The target is a helix-hairpin-helix domain-containing protein from Bacteria candidate phyla.

Target sequence: MAHPEPAEVPMAERVPVNTADFRKLLELPGVGLEQAERIVQFRRVHGPIVNDSELSRVLGWRALDESLWGRVDYRSV

Starting antibody Fv, numbered sequentially along each chain: VH: EVQLVESGGGLVQPGGSLRLSCAASGFDIFWYDMHWVRQAPGQGLEWVAYINSFFDSTSYADSVKGRFTISADTSKNTAYLQMNSLRAEDTAVYYCARPRPPDPGQRHYGSLEYWGQGTLVTVSS VL: DIQMTQSPSSLSASVGDRVTITCRASQSIGNNLAWYQQKPGKAPKLLIYSASSLQSGVPSRFSGSRSGTDFTLTISSLQPEDFATYYCQQFNSATNRSTFGQGTKVEIK

Computed backbone of the complex, before any changes:
């Protein structure tokens, strides 16, 4: 049983973690109130999150959970 | 209003210990990097230590590594510098400082926007 | 560590003079360079961040520039309140370590 590659999620459907509001961030799998606050505060204080590795650190995870693969992008305004 | 207030300085003998406090108000130290910077009498600025409570990361100048420990108690919104095995060359005014956030869309670190008034540590026999 | 070589160590100038202070980094630091002013008995004050960006509330006569690893602080027309000691500072995000230049004392001629 193969699952879709993360890159198959269209850009329009990915959540832009550096610009998405709090409610949009909460739509991500495994992202609750604490995780969304960590994202918002990190991008405010330290600037845009640059990749999956940094996002996992921001969330307090050892690695980015598979449920998020291809679900986010790091574009900034 | 952002404020940083250092305390805990004083006179101590060589080999002794002191703990400095940096009480922060107007922001949550959990989210910001915090720094200690010192200045010996009549001398320039010397960076001493860094803490990021968000990532639980610390770093130290070589001159103090192994003797000084930076920490934070986010419930008290206070950073600390534990200074052990003090030497005459540690005599200085000690400042705590907080960097500014980057401009939108930018990443830059360590530009120290807010400083406390300093606390004097004198190491003398 | 990245060394910051600041020059001159001191200078004498008159009100209205153009003043230039330089720092050289021992390796590439991009734009991760700040400038500070310090008056006796006071904490340092941030003037310039990111090599050339003016901190809020700092007069426009202060400016910063970079050419490779050489950084310059310029005061276009020195004012009486500008007599102070100036420091450059870098922060290395790869190591989370920082260094200051040795300082430049600007004195009244």
């Amino acid at each position: 049983m193969a699952h879709p590659e993360p890159a198959e999620v269209p850009m329009a459907e990915r959540v832009p973690v550096n610009t998405a509001d709090f409610r949009k961030l909460l739509e991500l799998p495994g992202v609750g109130l604490e995780q969304a606050e960590r994202i918002v505060q990190f991008r405010r204080v330290h600037g845009p999150i640059v990749n999956d590795s940094e996002l996992s650190r921001v969330l307090g995870w050892r690695a980015l959970d598979e449920s998020l693969w291809g679900r986010v992008d790091y574009r900034s305004v | 209003e952002v404020q940083l207030v250092e305390s805990g300085g004083g006179l101590v003998q060589p080999g002794g210990s002191l703990r400095l406090s940096c009480a922060a108000s107007g922001f949550d130290i959990f989210w910001y990097d915090m720094h200690w910077v010192r200045q010996a009498p009549g001398q320039g600025l010397e960076w001493v230590a860094y803490i990021n409570s968000f990532f639980d990361s610390t770093s130290y100048a070589d001159s103090v590594k192994g003797r000084f420990t930076i920490s934070a108690d986010t419930s008290k919104n206070t950073a600390y510098l534990q200074m052990n095995s003090l030497r005459a060359e540690d005599t200085a005014v000690y400042y705590c400082a907080r960097p500014r956030p980057p401009d939108p869309g930018q990443r830059h670190y360590g530009s120290l926007e807010y400083w406390g008034q300093g606390t004097l540590v004198t190491v003398s026999s | 560590d990245i060394q910051m070589t600041q020059s001159p160590s001191s200078l004498s100038a008159s009100v209205g003079d153009r003043v230039t202070i330089t720092c050289r980094a021992s390796q590439s630091i991009g734009n991760n360079l700040a400038w500070y002013q310090q008056k006796p008995g006071k904490a340092p004050k941030l003037l310039i961040y990111s090599a050339s960006s003016l901190q809020s509330g700092v007069p426009s006569r202060f400016s910063g520039s970079r050419s490779g690893t050489d950084f310059t602080l310029t005061i276009s027309s020195l004012q009486p309140e500008d007599f102070a000691t100036y420091y450059c500072q870098q922060f290395n995000s790869a190591t989370n370590r920082s260094t200051f230049g040795q300082g430049t004392k600007v004195e009244i001629k």

All structures and binding outcomes here come from computed models, not measurements.

Is VH D33V+Y109G predicted to make this antibody a better binder?

Result: No, a worse one, with no reliable placement on the target. VH D33 only grazes target H46, but VH Y109, in CDR-H3, packs against it and hydrogen-bonds to its backbone. Glycine cannot supply those side-chain contacts, though either mutation could be responsible. The starting design remains the parent sequence.

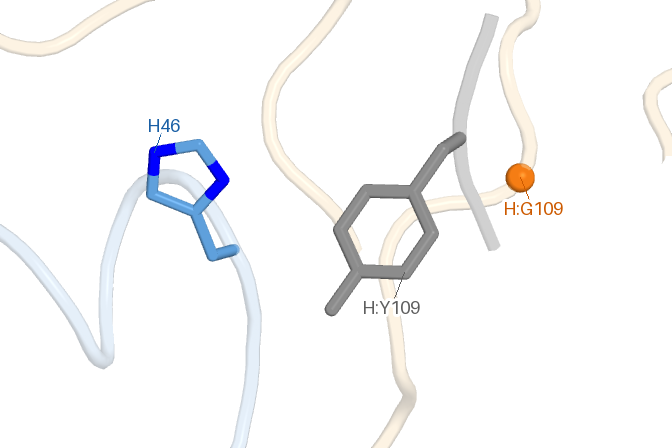
VH Y109G beside target H46, with the old side chain gray, the new one orange and target residues blue. Throughout, dashed lines are the polar contacts of just the one model drawn; the text follows the consensus of the predictions, so the two can differ.

How does predicted affinity change with VH F54L+F55D?

Result: It falls sharply, leaving the binding position uncertain. In CDR-H2, VH F54 rests on target R38, F42 and V58, and VH F55 on target F42, R57 and V58. Leucine stays hydrophobic, whereas aspartate brings a charge to this largely nonpolar patch, a plausible cost.

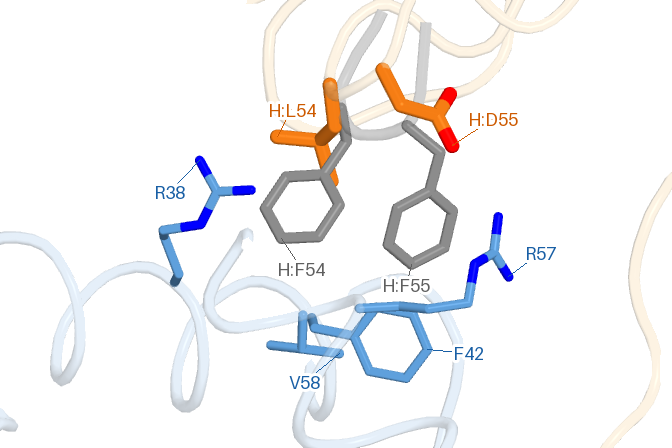
VH F54L+F55D, overlaid on the parent's pose, with target R38, F42, R57 and V58.

Up, down or flat: where does VH Y32H+F54L send predicted binding?

Result: Far down, with no dependable docking. VH Y32, in CDR-H1, hydrogen-bonds to target R44 and packs on target V45. The shorter histidine may not reach both, although its effect cannot be separated from that of VH F54L.

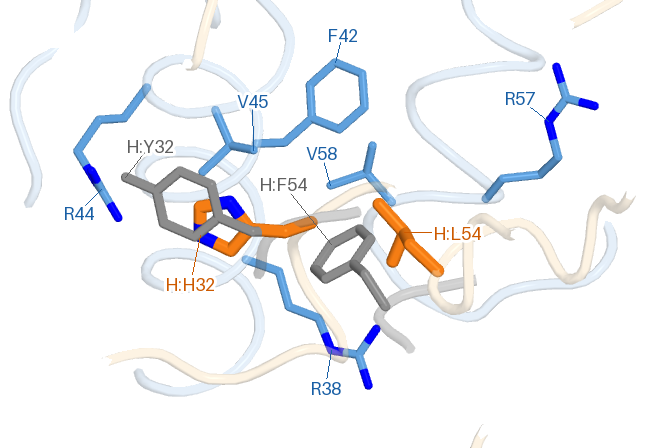
VH Y32H+F54L with target R38, F42, R44, V45, R57 and V58.

Is predicted binding lower or higher after VH D33G+R107A?

Result: Much lower, and the complex is poorly defined. VH R107, in CDR-H3, lies along target G47, P48 and V50, hydrogen-bonds to the P48 backbone and forms a salt bridge with target E54. Alanine has neither the reach nor the charge, which probably matters more than losing the light touch of VH D33.

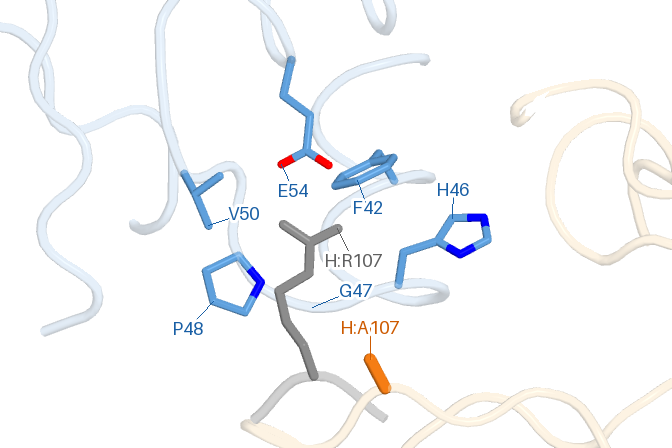
VH R107A with target F42, H46, G47, P48, V50 and E54.

Does VH G105W+R107N make a better binder in the model?

Result: No, a far worse one, without a trustworthy pose. Asparagine can hydrogen-bond, but is too short and neutral to copy the arginine's link to target E54. Tryptophan also adds bulk where VH G105 just brushes target P48. Either could hurt.

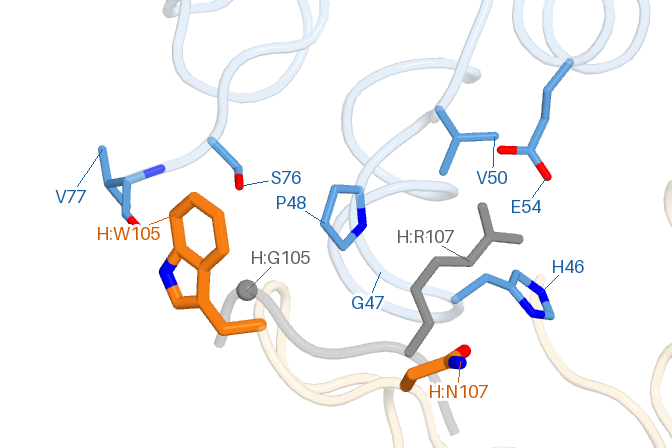
VH G105W+R107N, overlaid on the parent's pose, with target H46, G47, P48, V50, E54, S76 and V77.

What happens to predicted affinity with VH F54L+R107L?

Result: It drops steeply, and no clear binding mode emerges. Leucine at VH 107 could mimic the arginine's nonpolar stem, but not its hydrogen bond or salt bridge. That suggests the charged tip matters, though VH F54L again clouds the comparison.

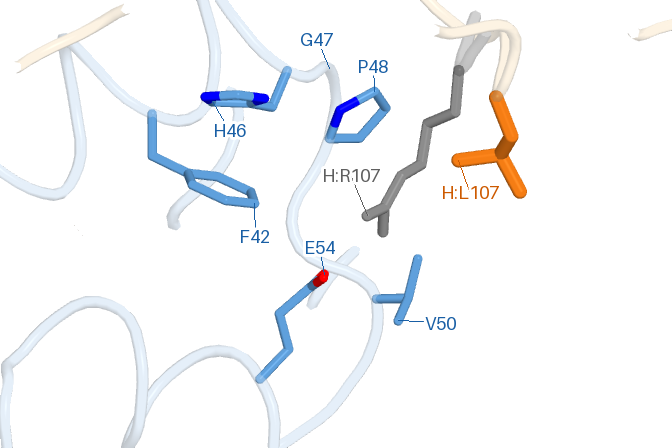
VH R107L, overlaid on the parent's pose, with target F42, H46, G47, P48, V50 and E54.

Does VH N52Y move predicted binding up, down or not at all?

Result: Up. VH N52, in CDR-H2, barely reaches target H46, while tyrosine lightly touches both H46 and target F42. A larger, aromatic side chain may fill the space beside these rings better, though such faint contacts explain little. This mutant becomes the parent sequence.

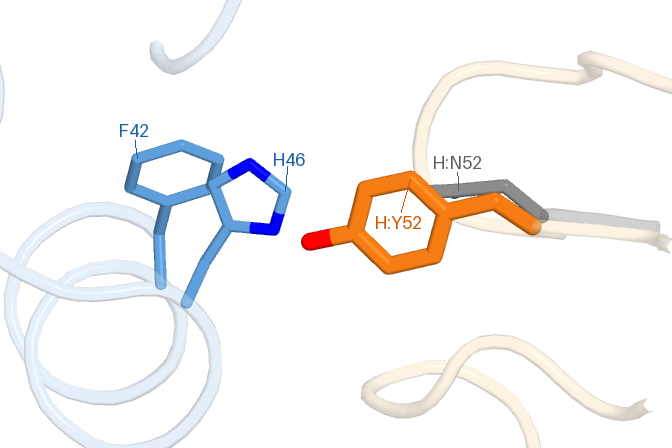
VH N52Y with target F42 and H46.

After VH S57D+H108S, is modelled binding lower or higher?

Result: Higher. VH S57 only skims target R57, whereas aspartate forms a salt bridge with it. VH H108 grazes target H46, and its serine replacement makes no lasting contact. The charge pair is a plausible source of the gain, but neither mutation is tested alone. Both join the parent sequence, in which VH Y52 now packs on target F42.

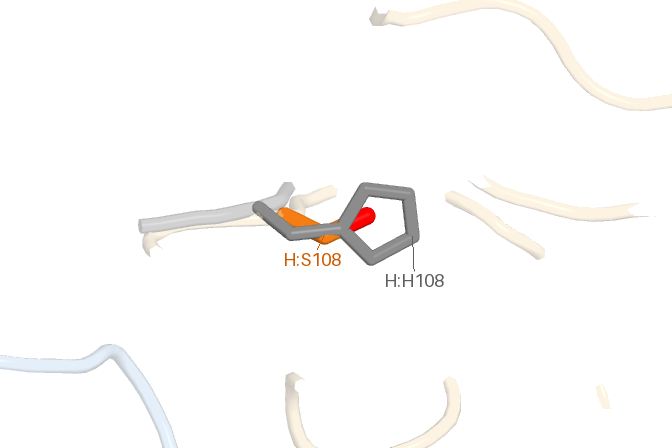
VH H108S, with no target residue close enough to be drawn.

Should we expect VH G105M to make a better binder?

Result: No, a far worse one, which the model cannot place with confidence. The glycine hardly touches target P48, so lost contact is an unlikely explanation. CDR-H3 may need glycine's backbone freedom here, or have no room for a large side chain.

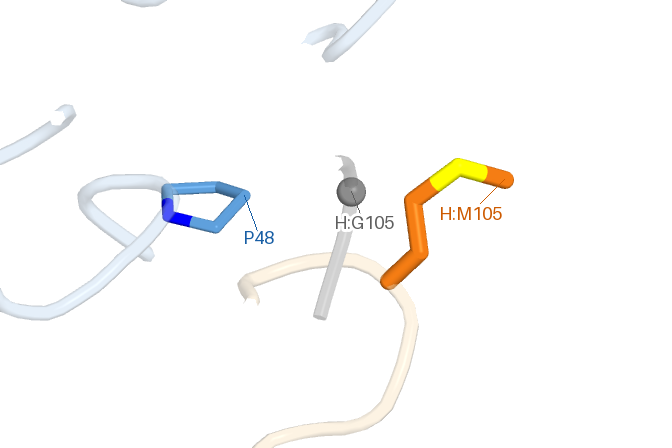
VH G105M, overlaid on the parent's pose, with target P48.

What change in predicted affinity follows VH Y52E+D57N?

Result: It falls a long way. Glutamate at VH 52 gives up the packing on target F42 and only brushes target H46 and R57. Asparagine at VH 57 reduces the salt bridge with target R57 to a light touch. New packing of VH Y32 on target R44 does not make up for these losses.

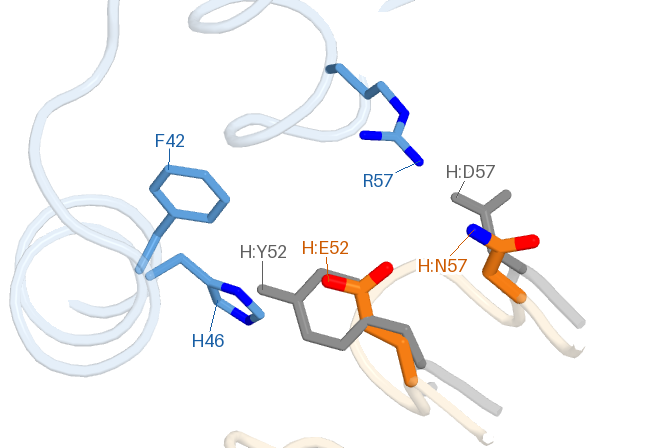
VH Y52E+D57N with target F42, H46 and R57.

Up, down or flat: how does VH F30I+R107Y affect predicted binding?

Result: Steeply down, with no well-supported pose. VH F30, in CDR-H1, has only marginal contact with target R38. Tyrosine at VH 107 offers bulk and a hydroxyl, but no positive charge for target E54. Every replacement of this arginine has fared badly, although always alongside another mutation.

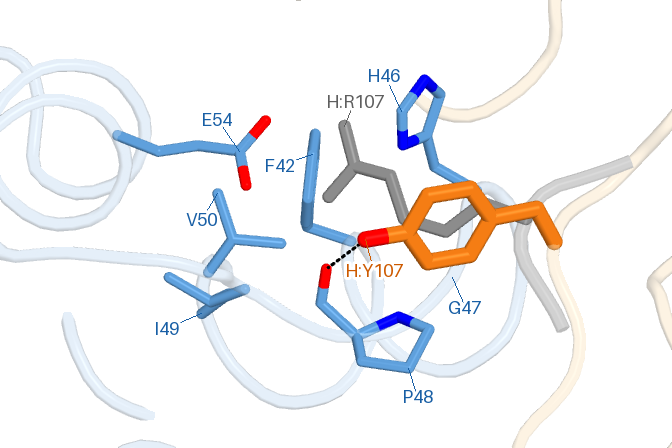
VH R107Y with target F42, H46, G47, P48, I49, V50 and E54.

Is binding expected to be lower or higher after VH P102F+G105L?

Result: Lower. VH P102, in CDR-H3, sits against target V45 and H46. Phenylalanine instead packs on target H46, G47 and P48 and makes a backbone hydrogen bond with V45, while VH Y52 gains packing on H46. However, VH R107 loses its hold on target G47 and P48, and VH L105 finds no steady partner. The ring may displace the arginine, or losing the glycine may reshape the loop.

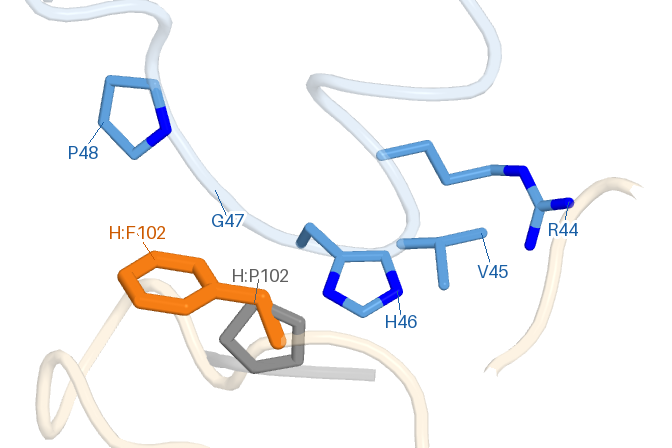
VH P102F with target R44, V45, H46, G47 and P48.

Does VH F54L+Y109Q give a better predicted binder?

Result: Yes, it does. Leucine at VH 54 keeps the packing on target R38 and F42 but not V58, and glutamine at VH 109 gives up the tyrosine's packing on target H46. These losses do not explain the gain, and neither mutation can take sole credit. The earlier setbacks involving VH F54L may reflect its partner mutations or the older background. This mutant becomes the parent sequence.

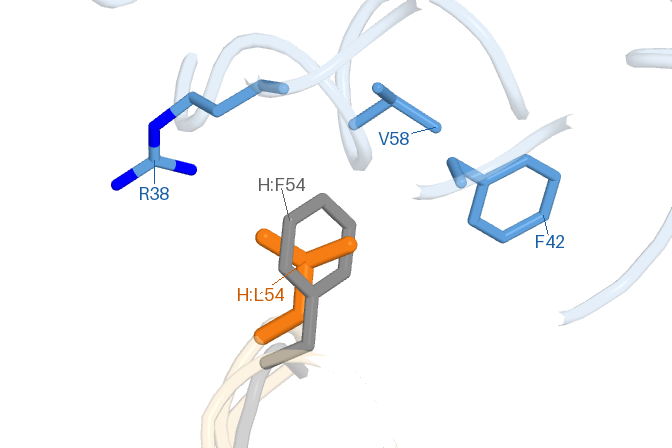
VH F54L with target R38, F42 and V58.

How does predicted affinity respond to VH F55L?

Result: It holds about steady. Leucine preserves the packing on target F42, R57 and V58 and the backbone hydrogen bond to R57. Extra packing, by VH F30 on target R38 and by VH Y52 and R107 on target H46, brings no clear benefit. VH 55 seems to need a hydrophobic side chain but not necessarily a ring. The parent sequence is kept.

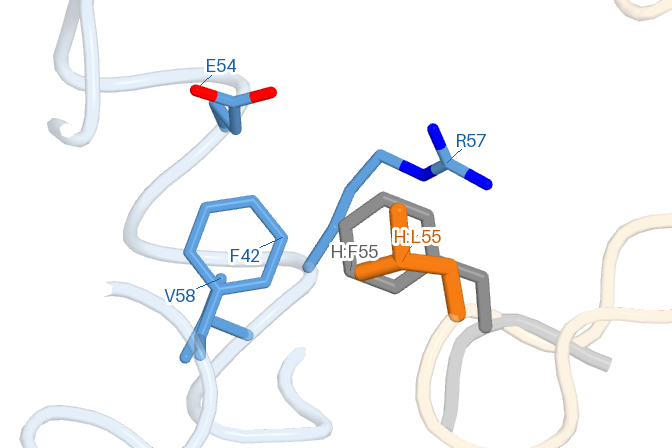
VH F55L with target F42, E54, R57 and V58.

Is predicted binding up, down or flat with VH Y52F+D57T?

Result: Essentially flat, so the parent sequence stays. Phenylalanine keeps the packing on target F42 and adds target H46. Threonine loses the salt bridge to target R57, and VH R107 loses a hydrogen bond to target H46. Gains and losses may cancel, or the bridge may be dispensable. Either reading suggests that losing the ring contributed to the drop with VH Y52E+D57N.

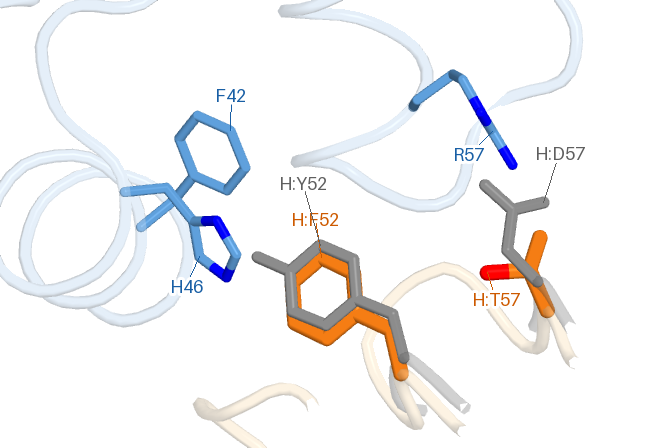
VH Y52F+D57T with target F42, H46 and R57.

The best design carries VH N52Y+F54L+S57D+H108S+Y109Q, with VL unchanged. It is predicted to bind far better than the start, through a confidently modelled interface.

Final sequence: VH: EVQLVESGGGLVQPGGSLRLSCAASGFDIFWYDMHWVRQAPGQGLEWVAYIYSLFDDTSYADSVKGRFTISADTSKNTAYLQMNSLRAEDTAVYYCARPRPPDPGQRSQGSLEYWGQGTLVTVSS VL: DIQMTQSPSSLSASVGDRVTITCRASQSIGNNLAWYQQKPGKAPKLLIYSASSLQSGVPSRFSGSRSGTDFTLTISSLQPEDFATYYCQQFNSATNRSTFGQGTKVEIK

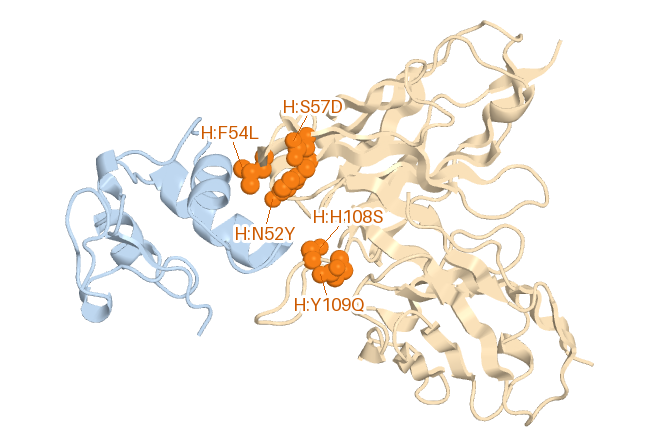
The final complex, with the target pale blue, the binder pale orange and side chains that differ from the start as orange spheres.

The predictions favor hydrophobic cover around target F42: an aromatic ring at VH 52, leucine at VH 54 (paired with VH Q109), and phenylalanine or leucine at VH 55. Aspartate at VH 57 complements target R57, though it appears replaceable. In CDR-H1, VH W31, never varied, packs on target E37, R38 and Q41, while VH Y32 engages target R44 and V45.

Along the target's H46 to P48 stretch, they favor arginine at VH 107, which hydrogen-bonds there and reaches target E54. VH P102 packs on target V45 and H46, and in the final model VH S108 packs on H46 and bonds to it backbone to backbone. They weigh against acidic residues at VH 52 or 55, large side chains in place of VH G105, and new contacts gained at the expense of VH R107.